The binder covers a patch of β-strands and adjoining loops on an EF-Tu/IF-2/RF-3 family GTPase from Eubacteriales. On this surface, an exposed phenylalanine and neighbouring aliphatic side chains lie among charged groups. The binder is a 78-residue miniprotein.

Target sequence: MRLFDFLKKTKTDVELYYEEREKQERNASSFCNFGENETFRLTVQDAFSIFGRGTVVVGKIEYGTIKVGDILTLQRIDGTSREVSVMRIELFRKMVNTASAGENVGILLGEIGRNQVGKEDILIK

Starting binder sequence: GEVLIRLRDLPKVKNPLMRRILRFVAPELGKEGAETLVEAPSAKNPNIIYRYRFRIVKITDDGKGEPEVEQSVKKLPN

Structure prediction before any mutation:
């Protein structure tokens, strides 16, 4: 029953996940507050890897802007960090070249695997 | 279970993560039979990794040209 239960749980999980995303989208704010030394910040809420291409992180942009081609610092919750490249951005169910504070996005980061990023990690520029 | 999803039906896919995965995957597969693998952790149990295989099984000619994507899910051992 594991796969079938997963699909049944996924219907329930999908409803909860979908409702949470819709609340975040409705509650999204365009108000920008910059940190003193940061021009962009996003806390990772979810991640998935695409073999041969990299890892997509999902989260809301807390402040600042991002564009395809940007180099970000990934700060892991364990205190380590590394640089990552923005390869693609998904917003409003389409691919975009830029995104700004208040928007919930998917960001394809090049050259990292799923084990190298997790929930609550921070992306900054 | 396997699920057949047309890209034009993405708004009807209830799982928002799955919609996002499909949007990143399908435009770059390019042709029938092309495959890619995606790994995503379970939101409820981070020790469970779901592996999705996406394969273009049909490219429609109904004027949109959007592919149909077959998806399968396997739980990986920890």
């Amino acid at each position: 029953m594991r796969l079938f239960d997963f699909l049944k749980k996924t219907k329930t999980d999908v409803e909860l996940y979908y409702e949470e995303r819709e609340k975040q989208e409705r509650n999204a704010s365009s108000f920008c507050n910059f940190g003193e030394n940061e021009t962009f910040r996003l806390t990772v809420q979810d991640a998935f890897s695409i073999f041969g291409r990299g890892t997509v992180v999902v989260g809301k942009i807390e402040y600042g802007t991002i564009k395809v081609g940007d180099i970000l610092t990934l700060q892991r919750i364990d205190g380590t960090s590394r640089e990552v490249s923005v390869m693609r951005i998904e917003l409003f169910r389409k691919m975009v070249n830029t995104a700004s504070a208040g928007e919930n996005v998917g960001i394809l980061l090049g050259e990292i695997g799923r084990n190298q990023v997790g929930k609550e990690d921070i992306l900054i520029k | 279970g396997e699920v057949l999803i047309r890209l034009r039906d993405l708004p009807k896919v209830k799982n928002p993560l799955m919609r996002r995965i499909l949007r990143f995957v399908a435009p770059e597969l390019g042709k029938e039979g092309a495959e890619t693998l995606v790994e995503a952790p379970s939101a409820k149990n981070p020790n469970i990794i779901y592996r999705y295989r996406f394969r273009i099984v049909k490219i429609t000619d109904d004027g949109k040209g959007e592919p149909e994507v077959e998806q399968s899910v396997k739980k990986l051992p920890n």

In the starting design, Leu17, Arg20, Ile21 and Phe24 of the binder's first helix gather around target Phe48. Binder Arg20 and Arg23 form salt bridges with target Glu90, as binder Glu28 does with target Arg53 and Arg88. Alongside the helix, the binder's second strand pairs through backbone hydrogen bonds with target Ser49 and Phe51.

All structures and rankings here come from computation, and none reflects a measured affinity. Each mutant is made from the running best and compared with it.

## Mutant 1: I21L

Binder Ile21, in the first helix, rests against target Phe48. With leucine in its place, the mutant ranks lower than the starting design. No reliable binding arrangement emerges, so there are no new contacts to read. Since the two side chains are isomers, shape probably matters here beyond hydrophobicity.

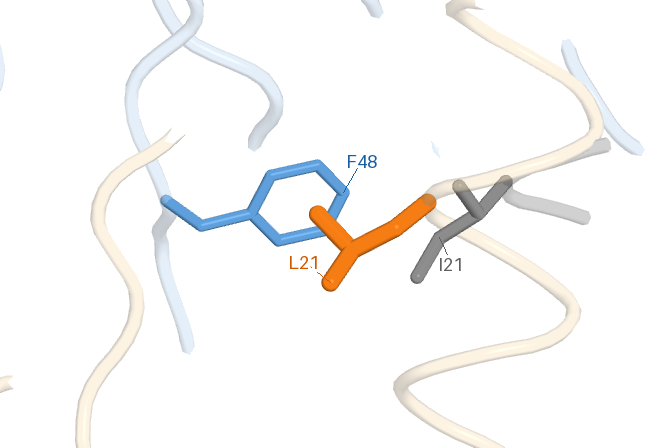
I21L beside target Phe48, with the old side chain in gray, the new one in orange and the target in blue. Only one of the repeated predictions is pictured each time, with dashes for its possible hydrogen bonds; the text counts only contacts that most of the models share.

## Mutant 2: P16M

Pro16 lies in the binder's first helix and has no lasting contact with the target. Methionine leaves the ranking about the same. It also finds no steady partner, although the binder shifts: its Phe24 gains target Arg88 and its Val25 gains target Ile50, while its Glu28 loses the salt bridge to Arg88. These changes may offset one another.

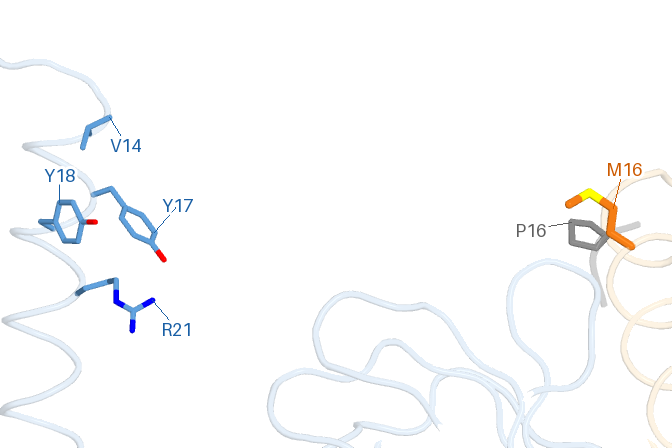
P16M with target Val14, Tyr17, Tyr18 and Arg21.

## Mutant 3: Y52R

Tyr52, in the binder's third strand, does not consistently touch the target. The arginine mutant ranks about level with the starting design. The new side chain is likewise unengaged, which may explain the tolerance, though the binder moves and its Glu28 loses the salt bridge to target Arg88.

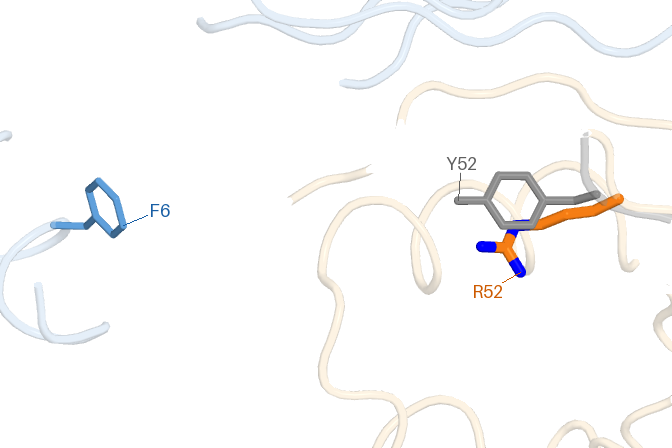
Y52R with target Phe6.

## Mutant 4: L17F

Leu17 of the binder helix packs against target Phe48. Exchanging it for phenylalanine makes no clear difference to the ranking. The binder shifts, and the ring reaches target Asp46 as well as Phe48. There appears to be room for a larger hydrophobic group, but little reward for it.

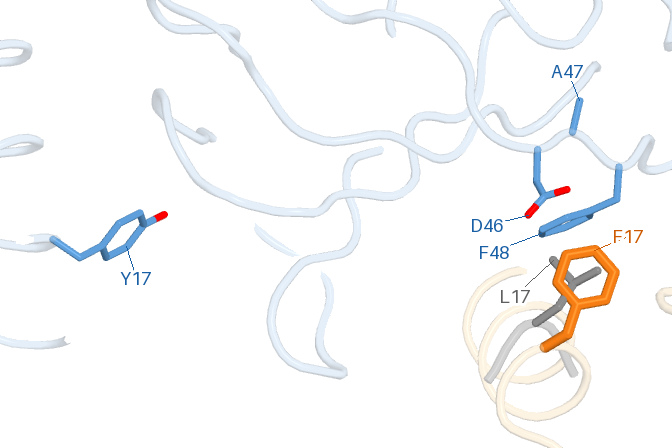
L17F with target Tyr17, Asp46, Ala47 and Phe48.

## Mutant 5: F24V

From the helix, binder Phe24 spreads across target Phe48, Val56, Glu90, Met95 and Gly106. Shrinking it to valine leaves the rank essentially unchanged. Valine only grazes target Phe48, Ile50, Val56 and Met95. As the binder moves, its Arg20 loses a hydrogen bond to target Asn104 and its Ala40 leaves Phe48. The ring apparently contributes less than its broad contact suggests.

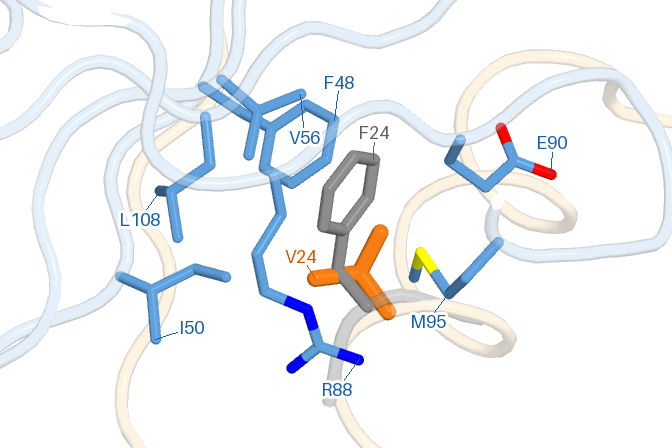
F24V with target Phe48, Ile50, Val56, Arg88, Glu90, Met95 and Leu108.

## Mutant 6: F24M

Flexible methionine now replaces the same binder ring, over target Phe48, Val56 and their neighbours. This mutant ranks alongside the starting design. Methionine keeps most of the ring's partners, trading target Gly106 for Leu108. In the shifted complex, binder Val25 meets target Ile50 and binder Ala40 leaves target Phe48. One hydrophobic filling seems about as useful as the other.

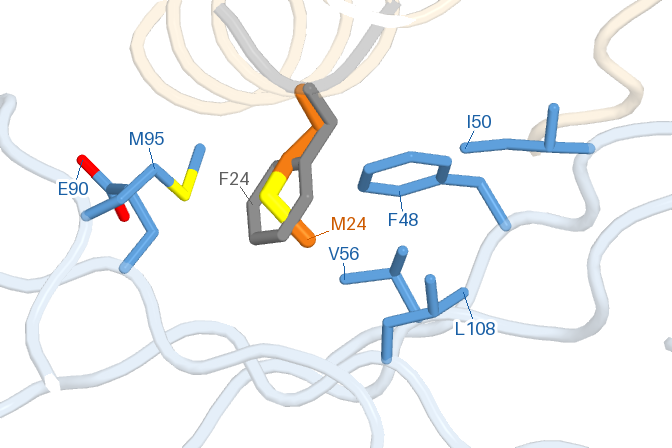
F24M, with the old binder laid onto the new pose, near target Phe48, Ile50, Val56, Glu90, Met95 and Leu108.

## Mutant 7: F24N

Binder Phe24 touches target Glu90 as well as the nonpolar Phe48, Val56 and Met95. With asparagine here, the mutant ranks higher and becomes the running best.

Asn24 still lies against target Phe48, Val56 and Glu90, and it adds a hydrogen bond to Glu90 and a backbone hydrogen bond to target Arg88. The binder also shifts, bringing its Pro27 onto target Met95. A likely explanation is that a small amide suits this border between nonpolar and charged surface, offering hydrogen bonding that a phenyl ring cannot.

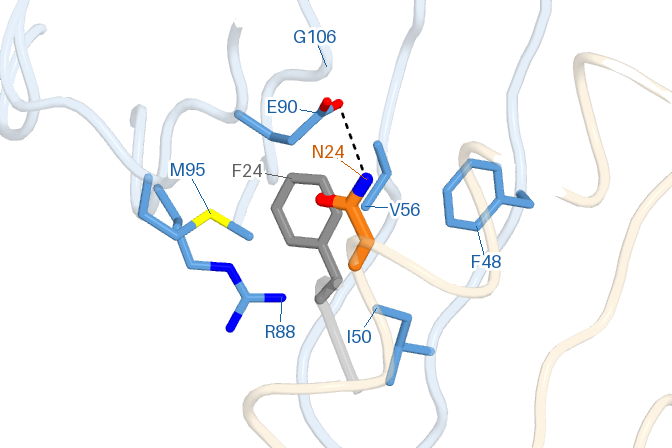
F24N with target Phe48, Ile50, Val56, Arg88, Glu90, Met95 and Gly106.

## Mutant 8: I21L

In the design carrying Asn24, binder Ile21 still sits on target Phe48. Replacing it with leucine in this setting gives a mutant that ranks far lower. Once again the binder cannot be placed with confidence, which suggests that the preference for isoleucine holds with either residue at position 24.

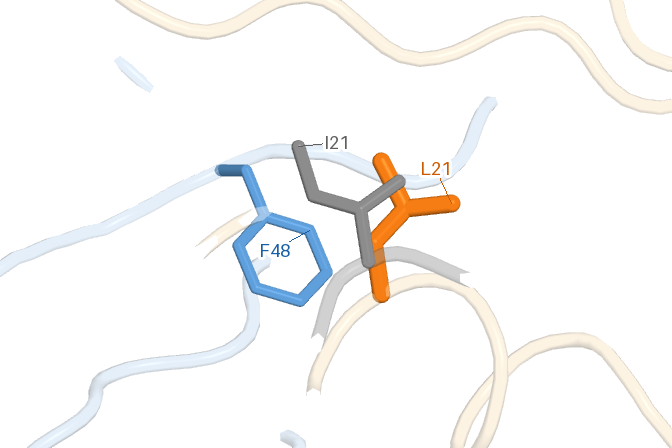
I21L, laid onto the earlier design's pose, beside target Phe48.

## Mutant 9: A40S

Ala40, in the binder's second strand, brushes target Ala47 and Phe48. The serine mutant ranks lower and yields no dependable model of the complex. A hydroxyl beside these nonpolar groups might shed water without finding a new partner, but no contacts are available to confirm this.

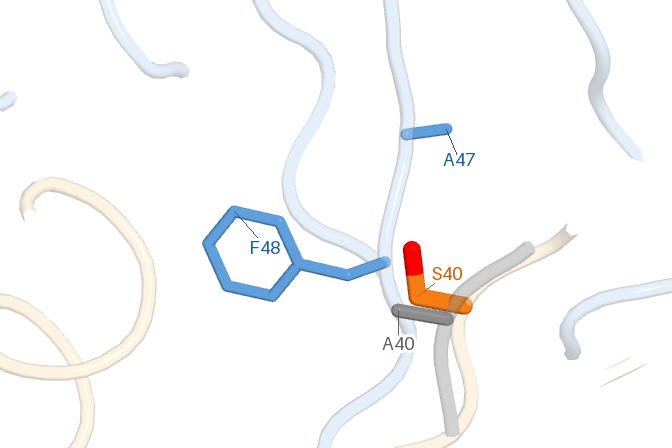
A40S with target Ala47 and Phe48.

## Mutant 10: E68D

Glu68 belongs to the binder's fourth strand and has no steady partner on the target. Shortened to aspartate, it gives a mutant that ranks far higher, so E68D joins F24N in the running best.

Asp68 makes no steady contact either. Elsewhere, binder Arg20 gains packing on target Asn104, binder Val25 meets target Ile50, and binder Glu28 adds a backbone hydrogen bond to target Arg53. A close approach of like charges, binder Arg23 and target Arg93, disappears. The benefit seems indirect, and the contacts do not explain how the replacement produces it.

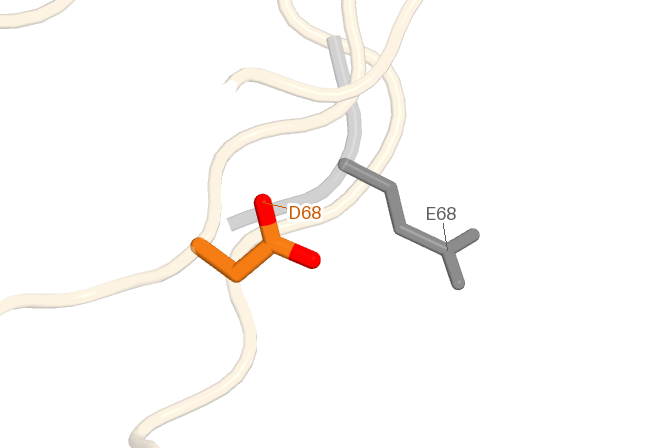
E68D, with the old binder laid onto the new pose and no target residue near enough to draw.

## Mutant 11: R20H

Arg20 of the binder helix packs against target Phe48, Val58, Asn104 and Val105, forms a salt bridge with Glu90, and hydrogen bonds to Asn104. Histidine here ranks lower. In a shifted pose it touches target Phe48, Val58 and Glu90, with a hydrogen bond to Glu90, while binder Ile49 gains target Arg114. The salt bridge and the bonds to Asn104 are gone, probably because histidine is shorter and mostly uncharged.

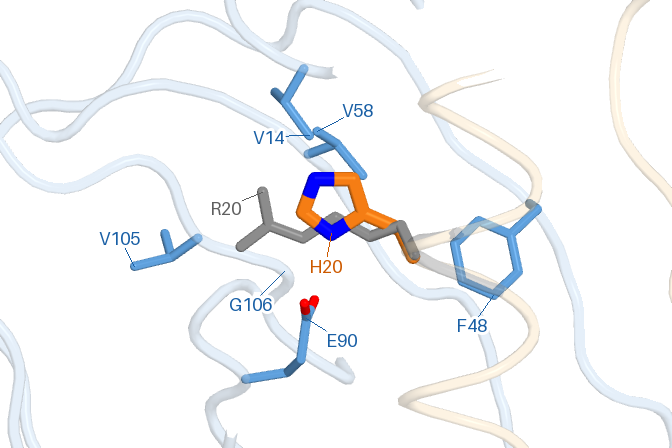
R20H, with the old binder laid onto the new pose, near target Val14, Phe48, Val58, Glu90, Val105 and Gly106.

## Mutant 12: N24W

Binder Asn24 touches target Phe48 and Val56 and hydrogen bonds to Arg88 and Glu90. The tryptophan mutant roughly ties with the running best, so asparagine stays. The indole lacks those bonds but extends to target Met95, Gly106 and Leu108, and binder Glu39 and Ile49 gain target Arg114. Meanwhile, binder Arg20 loses much of its packing and binder Arg23 again nears target Arg93. Broader packing may compensate for these costs.

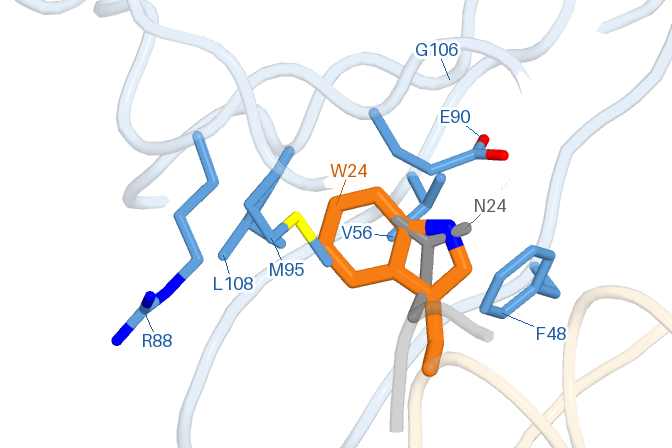
N24W with target Phe48, Val56, Arg88, Glu90, Met95, Gly106 and Leu108.

## Mutant 13: P27L

Pro27, late in the binder helix, leans on target Met95. Leucine sends the ranking far lower. It finds no steady contact, and the displaced binder loses both the packing of its Arg20 on target Phe48 and Asn104 and the salt bridge from its Arg23 to target Glu90. Leucine may be too bulky for the helix to settle as before.

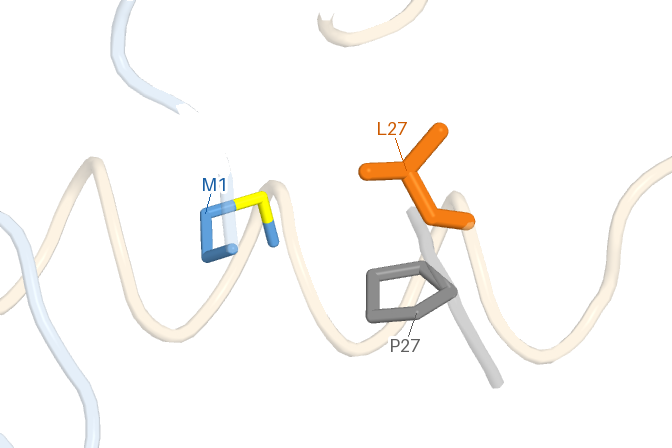
P27L, with the old binder laid onto the new pose, near target Met1.

## Mutant 14: I21V

Valine keeps the β-branch of binder Ile21, which contacts target Phe48, but has one carbon fewer. The mutant ranks far lower. Val21 still reaches Phe48, yet the binder shifts, its Arg20 stops packing on target Asn104, and its Arg23 loses the salt bridge to target Glu90. Taken with the leucine results, this suggests that both the size and the branching of isoleucine help seat the helix.

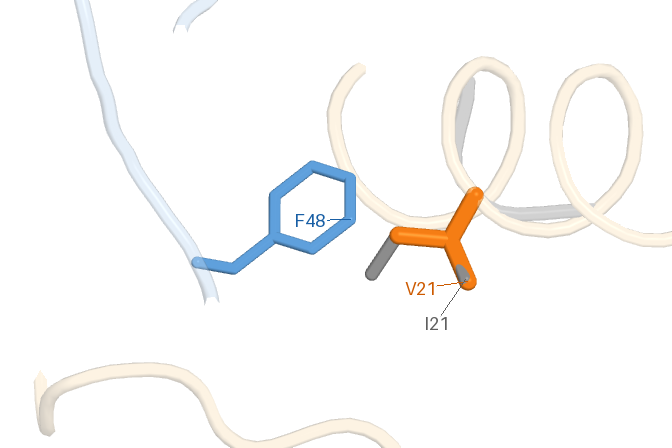
I21V, with the old binder laid onto the new pose, beside target Phe48.

## Mutant 15: E66W

Glu66, in a binder loop, lies against target Lys94. The rank holds about steady with tryptophan. The new ring touches the same lysine, while binder Glu28 loses its packing on target Arg88. This loop contact seems not to depend on a negative charge.

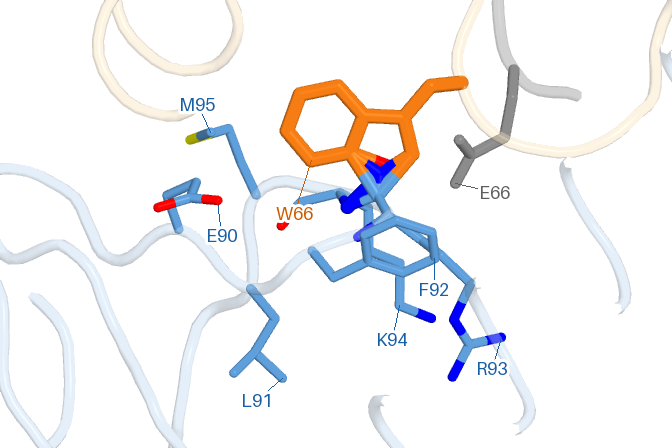
E66W with target Glu90, Leu91, Phe92, Arg93, Lys94 and Met95.

## Mutant 16: I49K

Ile49, in the binder's third strand, makes only glancing contact with target Arg114. With lysine there, the design ranks far lower, and no trustworthy pose is found. Repulsion from Arg114 is a plausible cause, as is the loss of a good strand-forming residue, but neither can be checked against contacts.

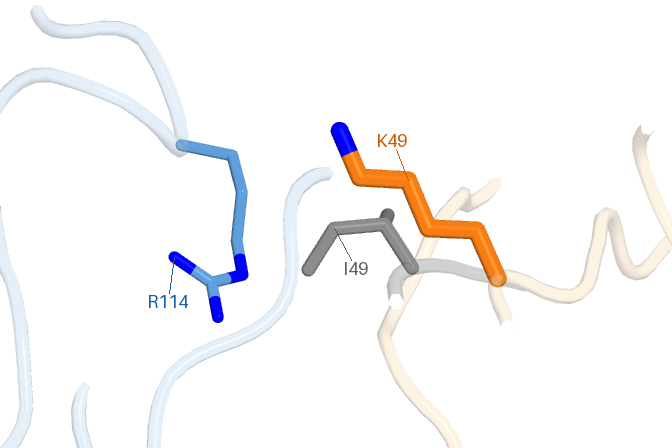
I49K, laid onto the earlier design's pose, beside target Arg114.

## Mutant 17: L37N

Leu37 of the binder's second strand pairs backbone to backbone with target Phe51. Asparagine ranks about the same and is not carried forward. The hydrogen bond persists, and binder Arg23 gains packing on target Phe92 and a hydrogen bond to its backbone. The tolerance probably arises because strand pairing uses main-chain atoms that both residues share.

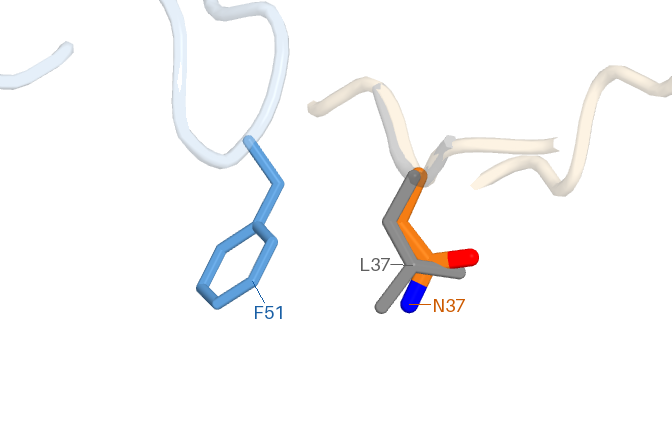
L37N with target Phe51.

## Mutant 18: P27A

Alanine replaces binder Pro27, the helix residue resting on target Met95. This mutant ranks higher and becomes the running best.

Ala27 touches both target Met95 and Arg88. As the binder adjusts, its Arg23 gains target Phe92, while packing is lost between binder Arg20 and target Asn104 and between binder Val38 and target Ile50. Alanine restores the backbone NH that proline lacks, but so does leucine, so small size is the likelier key to the fit.

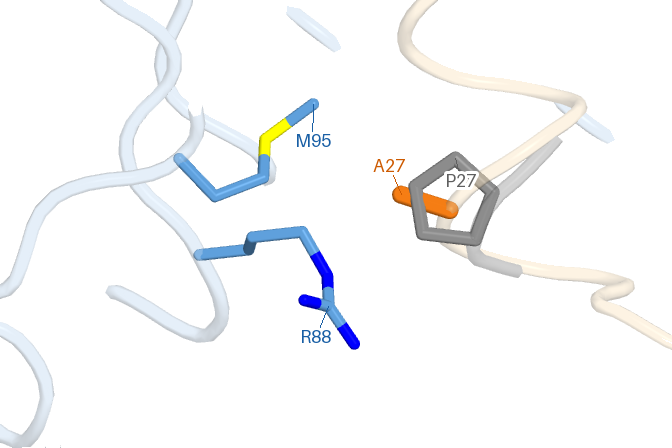
P27A, with the old binder laid onto the new pose, near target Arg88 and Met95.

## The final design

The overall best carries F24N, P27A and E68D. It ranks far higher than the starting design, and its interface is predicted with confidence.

Final binder sequence: GEVLIRLRDLPKVKNPLMRRILRNVAAELGKEGAETLVEAPSAKNPNIIYRYRFRIVKITDDGKGEPDVEQSVKKLPN

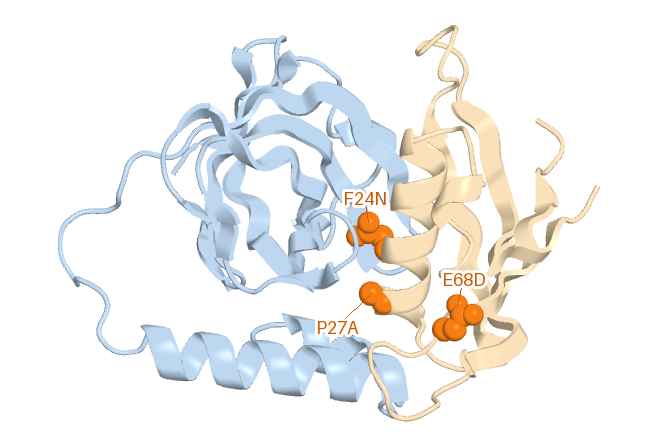
The whole final complex, with the target in pale blue, the binder in pale orange and the side chains changed from the start as orange spheres.

## What this target wants from a binder

The predictions favor a helix that covers target Phe48 with hydrophobic side chains and meets the surrounding charges with opposite ones. Binder position 21 prefers isoleucine, whereas position 17 accepts leucine or phenylalanine. Arginine at position 20 has the reach and charge to link target Glu90 and Asn104. Binder Arg23 and Glu28 supply further salt bridges, although neither is tested by replacement.

At binder position 24, asparagine is favored over phenylalanine, with tryptophan a comparable alternative, and at position 27 the preference is for a small alanine. Beside the helix, binder positions 37 and 39 pair with the target backbone, while binder Val38 adds to the cover of target Phe48. Aspartate is favored at binder position 68, for reasons that remain unclear.

The predictions disfavor leucine or valine at binder position 21, histidine at 20, bulky leucine at 27, serine at 40 and lysine at 49. Even a conservative replacement can move the helix and cost contacts elsewhere, so each is best judged across the whole modelled interface.